A binder for this site has to satisfy two kinds of chemistry at once. The target's surface offers greasy, aromatic patches on its strands, which favor nonpolar partners, but charged side chains of both signs lie among them. A good binder must cover the first while placing the right charge beside each of the second. The target is a putative cupin superfamily sugar epimerase from Actinomycetes, and the binder is a small protein of 88 residues. Everything said here about structure or binding comes out of a model; none of it has been measured in a laboratory.

Target sequence: MRSDDLIASLDLAPHPEGGCFRRVYTSPLSLGDRAAVTSIYYLMTSAQPEGRLHRNRSDILHYHLEGGPIDYLLLGPDGDLRHERLHADRRDLLVPGGCWKASRLPAGVTYALVAEVVTPGFDFADHEFGTEAALAGSPHLDELRPFLHP

Starting binder sequence: MLRGLSMTVRPKERDGRPVSEHRIRYRGETYVLVAEKIDPDSDSQRARVVEVRASRGPISPELRSYLEMLAAFAMLFGLPAFEEWVER

Predicted starting complex, target first:
């Protein structure tokens, strides 16, 4: 399987939110109390075709590298839900800080490999898991519920 | 790839505040991470690691980031959720 080859060659580790990843770069430069930028490889496979809903303080740039399409559900601070797809005809996506993000592979897609670039650099203190309580009152809760941690 | 990954968790107190101590076995080594919830009275599911100990010296930023995620996940969602994830 191509996804098994990618896990091995890129030295990826499983993520509790879904998929596999590895930190690629942590800038030695600082931006405030963080590294200026951090980046990862992120691989989603059909074994776990959903990435759980989360929010970060930082901006996250996504670049589609290989495989099939991957879909993102983005809930902005304005309460609007957007659907974005990355693949060969659109390879980049900015998720601004403060937006909730979930992801999924479309049916029949076996994998997607994405680079994610985070600025200011990733620190887990800035990361928030999606919960039903966090989405209380959103008209999009029913659609987002499959992406929440139980 | 998760073989040999295990964790134990002990509640502790640091400066009068509840924290959790996570002892993580990963790739033949043991690490201790101390984590706390950010805004524990809110609905927020955010955590911070306030201490990392490794018996074999400094750890790479990549490894530190991974261990911090594991500790925070277990603290926020419980050790049984972590164990179920490892078993998948």
């Amino acid at each position: 399987m191509r996804s098994d080859d990618l896990i091995a060659s890129l030295d990826l580790a499983p993520h509790p939110e879904g998929g596999c990843f590895r930190r690629v770069y942590t800038s030695p430069l600082s931006l405030g109390d963080r590294a200026a930028v951090t980046s990862i490889y992120y691989l989603m496979t059909s074994a776990q075709p959903e990435g759980r809903l989360h929010r970060n303080r930082s901006d996250i740039l996504h670049y589609h590298l290989e495989g099939g399409p991957i879909d993102y559900l983005l809930l902005g601070p304005d309460g609007d839900l957007r659907h974005e797809r990355l693949h060969a005809d659109r390879r980049d996506l900015l998720v601004p800080g403060g937006c909730w993000k979930a992801s999924r592979l479309p049916a029949g897609v076996t994998y997607a490999l994405v680079a994610e670039v985070v600025t200011p650099g990733f620190d887990f203190a800035d990361h928030e898991f999606g919960t039903e309580a966090a989405l209380a009152g959103s008209p999009h809760l029913d659609e987002l519920r499959p992406f929440l941690h139980p | 790839m998760l073989r040999g990954l295990s964790m134990t968790v002990r509640p502790k107190e640091r400066d009068g505040r509840p924290v959790s101590e996570h002892r993580i076995r990963y790739r033949g080594e043991t690490y201790v991470l101390v984590a706390e919830k950010i805004d524990p009275d809110s609905d927020s599911q955010r955590a911070r690691v306030v201490e990392v100990r490794a018996s074999r010296g400094p750890i790479s930023p990549e490894l530190r980031s991974y261990l911090e995620m594991l500790a925070a996940f277990a603290m926020l969602f419980g050790l049984p959720a972590f164990e179920e994830w490892v078993e998948r």

In the starting model, helix 1 of the binder supplies the nonpolar core. Its M69 lies against the target's H15, P16, F21 and F124, while F73 and F77 cover F129 and H149. Around this core, binder R27 forms a salt bridge with target D11, and the loop from S44 to R46 runs along target residues A125 to T131. Each variant below changes the parent sequence, meaning the best design so far.

The first variant carries Y66R, in helix 1. It is predicted to bind far worse, so the parent sequence stays. Y66 packs on the target's A13 and F21, and its side chain hydrogen-bonds to the backbone of P14. The model gives no reliable placement for R66, so the contacts can't show what goes wrong. One possibility is that losing the aromatic ring costs nonpolar contact.

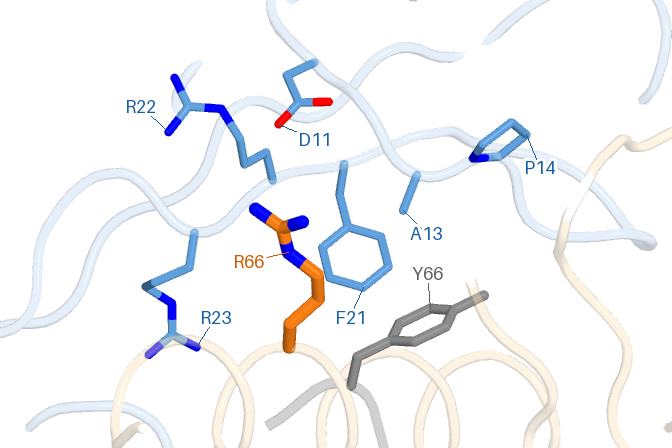
Binder mutation Y66R beside target residues D11, A13, P14, F21, R22 and R23, with the old side chain in gray, the new one in orange and the target in blue. Here and below, any dashes link polar atoms that lie close in one sampled model; the description keeps to bonds found in a majority of the models.

The next variant combines R27A, R46N and E62P, and it ranks far lower; the parent sequence is kept. R27 pairs with target D11, R46 reaches the backbone of A125 and packs on E128, and E62 lies against R23. All three mutations remove a charge near an oppositely charged target residue, which probably hurts, but the variant has no dependable pose and the three effects can't be separated.

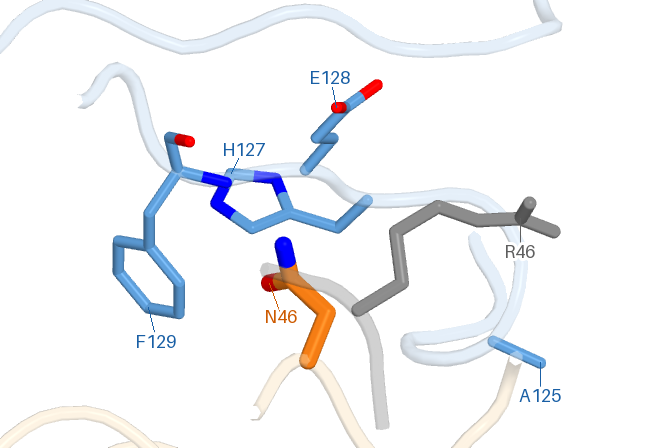
Binder mutation R46N, laid onto the earlier design's pose, near target residues A125, H127, E128 and F129.

F73Y, in the middle of helix 1, is predicted to be helpful, and it joins the parent sequence. Y73 keeps the packing of F73 on target P16, F129 and H149 and adds a hydrogen bond to H149. Tyrosine is still aromatic but has a polar hydroxyl, which likely accounts for the extra contact. There are losses too: Q45 gives up its backbone hydrogen bond with F129 and its packing on T131, and L76 no longer packs on F129.

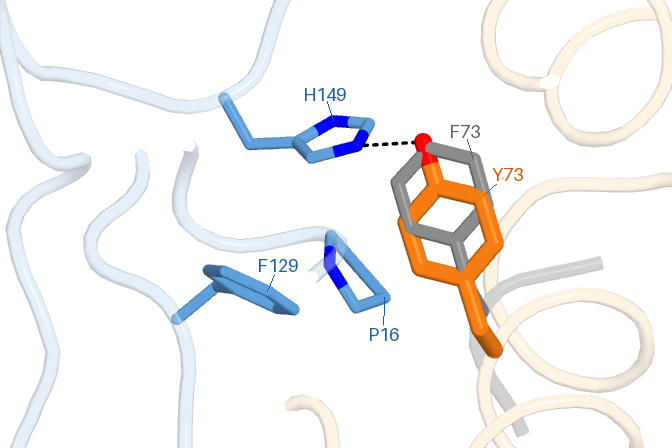
Binder mutation F73Y beside target residues P16, F129 and H149.

Y66R now returns on a parent sequence that contains Y73. This time it is predicted to bind better, and it is carried forward. R66 forms a salt bridge with target D11, hydrogen-bonds to that residue's backbone and still packs on A13, though it sits close to the like-charged R22. Opposite charge at D11 plausibly helps. Y73, however, loses its contacts with F129 and H149, and nothing in the contacts explains why the same mutation fares so differently in the two backgrounds.

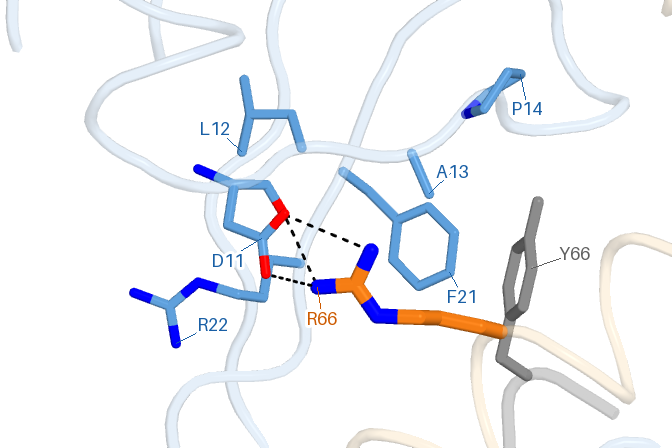
Binder mutation Y66R, in the background containing Y73, near target residues D11, L12, A13, P14, F21 and R22.

Q45R, S65Q and L76F come together, and the trio is expected to enhance affinity; all three enter the parent sequence. Q45 has no steady contact beforehand, whereas R45 packs on target F129 and T131 and makes a backbone hydrogen bond with F129. Q65 packs on F21 and F122 and hydrogen-bonds to R23, where S65 only packs on F21 and R23. F76 packs on F129, as L76 did. Larger side chains may simply cover more surface, but the gain can't be assigned to any one of them.

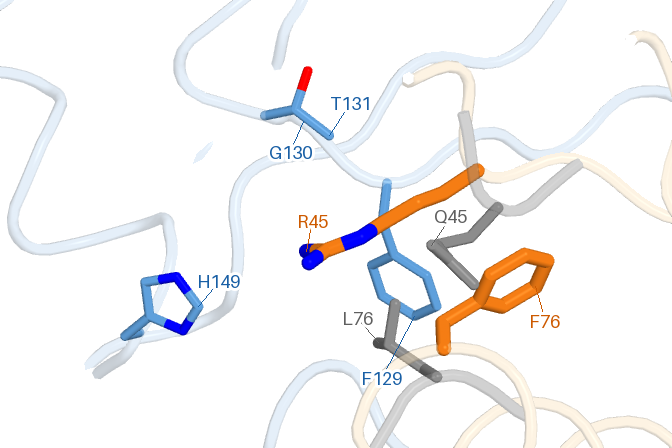
Binder mutations Q45R and L76F around target residues F129, G130, T131 and H149.

R48F sits on strand 4 of the binder. It is predicted to be strongly harmful, and the parent sequence is unchanged. R48 only grazes target F124 and A125, so little contact is at stake. A phenylalanine might be expected to suit such nonpolar neighbors, yet the model finds no trustworthy pose, and the contacts leave the result unexplained.

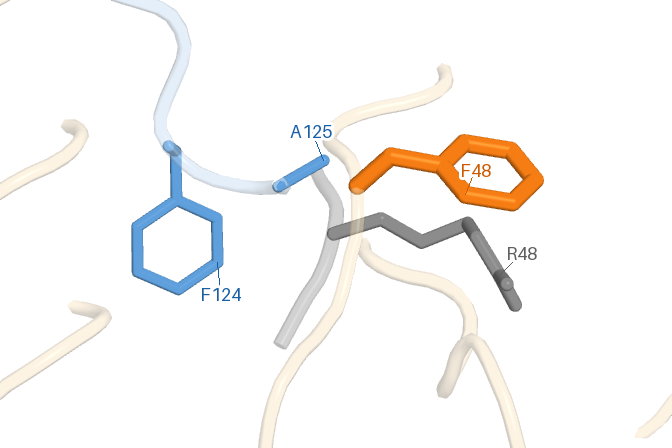
Binder mutation R48F near target residues F124 and A125.

E62F, in helix 1, is expected to reduce affinity by a wide margin, and it is not kept. E62 packs on target R22 and R23, although it also lies near the like-charged D11. F62 still packs on both arginines and adds F21, and M69 gains contact with H127 and F129. Meanwhile R27 loses its salt bridge with D11, and R66 its hydrogen bond to the backbone of D11. A likely cost is the loss of negative charge beside two arginines.

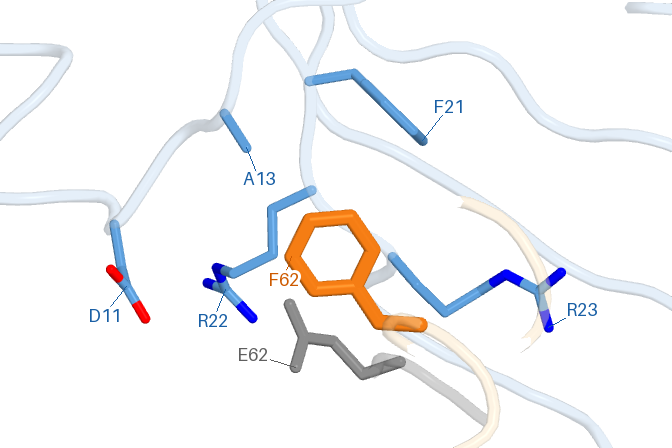
Binder mutation E62F beside target residues D11, A13, F21, R22 and R23.

R46Y changes the loop next to target E128. It ranks far lower, so R46 remains. Y46 packs on E128 as R46 does and even adds a hydrogen bond to it. However, S44 loses its own hydrogen bond to E128, and R45 loses both its backbone hydrogen bond with F129 and its packing there. Giving up a positive charge near an acidic residue probably contributes.

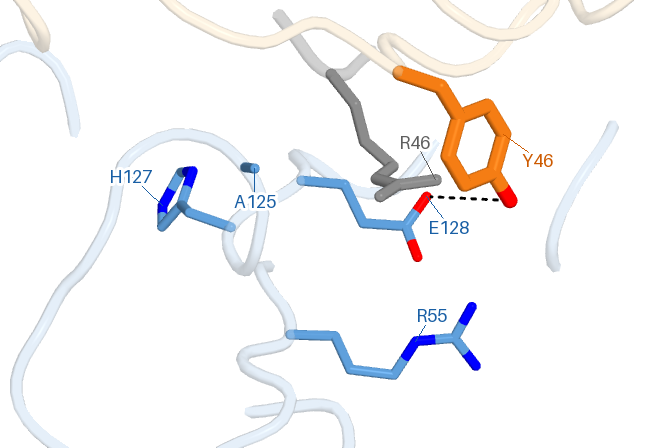
Binder mutation R46Y near target residues R55, A125, H127 and E128.

R46E is tried alongside E68D and F77R. Together they are predicted to bind far worse, and none is carried forward. R46 packs on target E128, E68 on F124, and F77 on R52 and F129. With no reliable pose, the contacts can't divide the blame. Still, R46E puts negative charge near E128 and F77R puts positive charge near R52, so like-charge repulsion is a reasonable suspect.

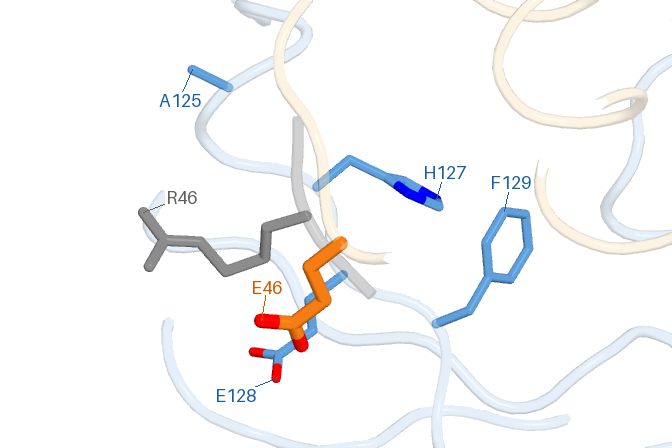
Binder mutation R46E, laid onto the earlier design's pose, near target residues A125, H127, E128 and F129.

R45Q, Q65S and Y73F restore three residues of the starting binder while leaving R66 and F76 in place. The combination is predicted to be severely harmful, and the parent sequence stands. At stake are R45's contacts with target F129 and T131, Q65's with F21, F122 and R23, and Y73's packing on P16. The smaller side chains at 45 and 65 may cover less surface, but the model settles on no dependable pose, and the three can't be told apart.

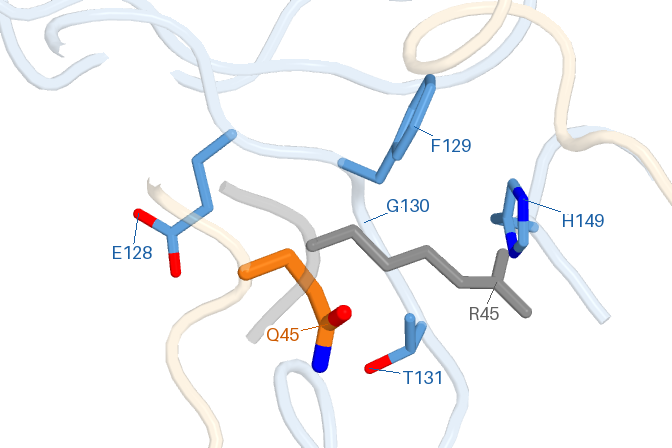
Binder mutation R45Q around target residues E128, F129, G130, T131 and H149.

L70A shortens a nonpolar side chain in helix 1. It is predicted to be harmless, ranking about level, and the parent sequence keeps L70. Neither L70 nor A70 has a steady contact with the target, which fits the lack of change.

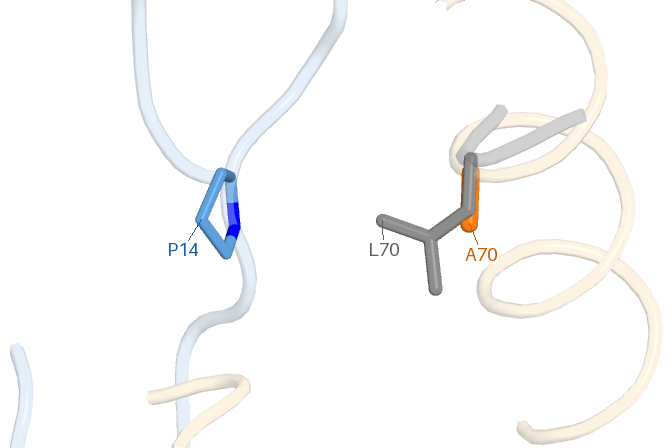
Binder mutation L70A near target residue P14.

E62Y places a different aromatic residue at position 62. It is expected to hurt badly, and E62 stays. Y62 packs on target R22 and R23 and its side chain hydrogen-bonds to the backbone of D11, but R27 and R66 both lose their salt bridges with D11. As with E62F, the missing negative charge beside the arginines is a plausible cause; the hydroxyl and its new bond don't make up for it.

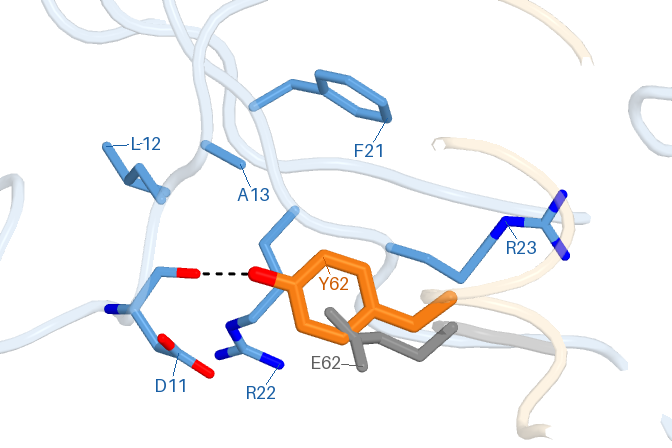
Binder mutation E62Y beside target residues D11, L12, A13, F21, R22 and R23.

L2M, Y26F and F77T are made together. The variant ranks far lower, and all three are dropped. L2 packs on target P14, Y26 hardly meets A13, and F77 packs on R52 and F129. Replacing F77 with small, polar threonine removes an aromatic surface, which may matter most, but the model gives no trustworthy pose and no mutation is tested alone.

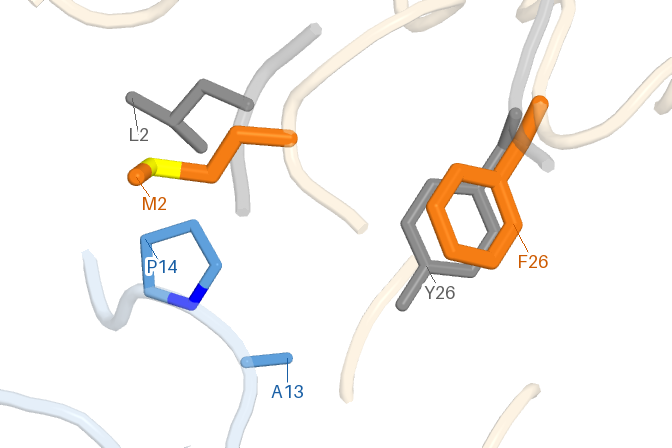
Binder mutations L2M and Y26F, laid onto the earlier design's pose, near target residues A13 and P14.

S44R, in the loop facing target E128, is predicted to bind better, and it becomes part of the parent sequence. S44 hydrogen-bonds to E128; R44 forms a salt bridge with it instead. Pairing opposite charges probably helps, even with the like-charged R55 close by. F77 also regains packing on H149, while D43 loses its contact with A133.

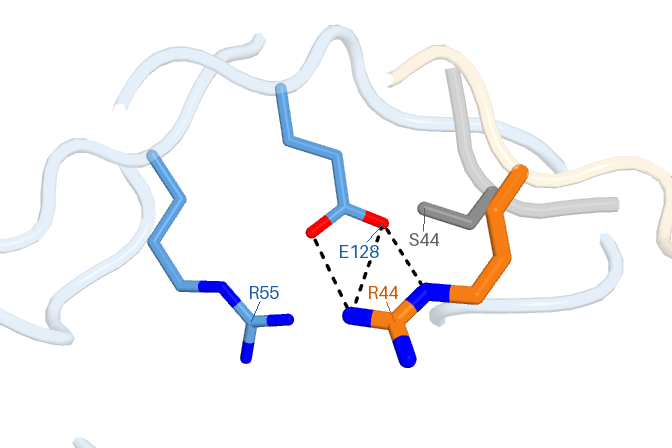
Binder mutation S44R beside target residues R55 and E128.

R27E reverses the charge facing target D11. It is predicted to be far worse, so R27 remains. The salt bridge disappears and E27 holds no steady contact; E62 also stops packing on R22, and F77 on R52. Two negative charges likely repel each other here.

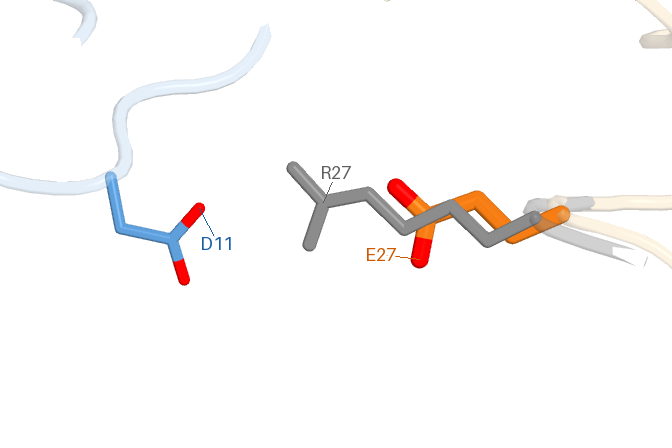
Binder mutation R27E near target residue D11.

P61Q, in helix 1, ranks about the same, and the parent sequence keeps P61. The proline packs on target T26, while Q61 only skims R23 and T26. Little appears to depend on this side chain, since weakening its contact changes almost nothing in the prediction.

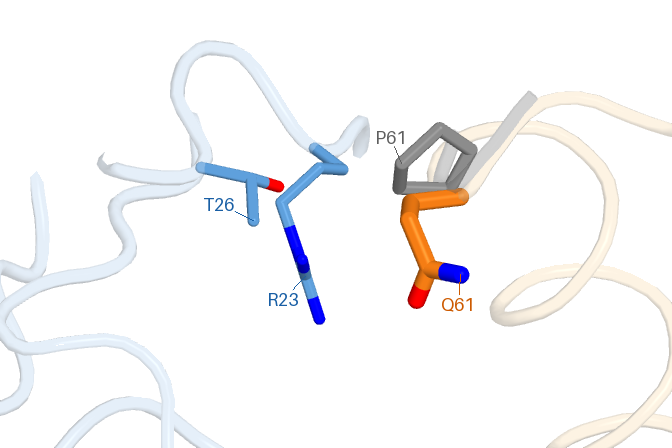
Binder mutation P61Q near target residues R23 and T26.

The overall best is therefore the design that gained S44R. It differs from the starting binder by F73Y, Y66R, Q45R, S65Q, L76F and S44R, and it is predicted to bind far better.

Final binder sequence: MLRGLSMTVRPKERDGRPVSEHRIRYRGETYVLVAEKIDPDSDRRRARVVEVRASRGPISPELRQRLEMLAAYAMFFGLPAFEEWVER

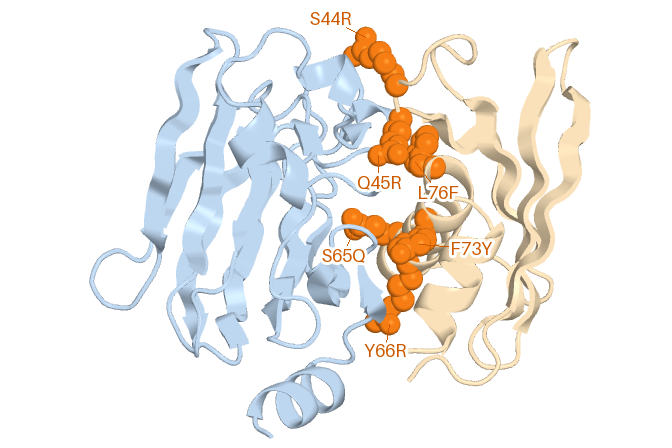
The whole final complex, with the target in pale blue, the binder in pale orange and the side chains that differ from the start shown as orange spheres.

What the predictions favor is a nonpolar core ringed by well-matched charges. Near target D11, they favor arginine at binder position 27, where glutamate fares far worse. Arginine at 66 also suits D11, but only once Y73 is present. Near E128, arginine is favored at 44 and 46; tyrosine at 46 fails alone, and asparagine and glutamate fail in combinations. Beside R22 and R23, position 62 calls for glutamate, since both aromatic replacements are predicted to be much worse.

In the core, M69, A72, F76 and F77 cover the target's aromatic strand residues, and F77 seems best left large and aromatic, though its replacements were only tested in company. Tyrosine is favored at 73. R45, Q65 and F76 are supported as a group, not one by one. R48 should stay, for reasons the contacts don't reveal, while positions 61 and 70 tolerate change. Above all, avoid placing a charge beside its like without a compensating partner, and avoid trading a matched charge for extra packing.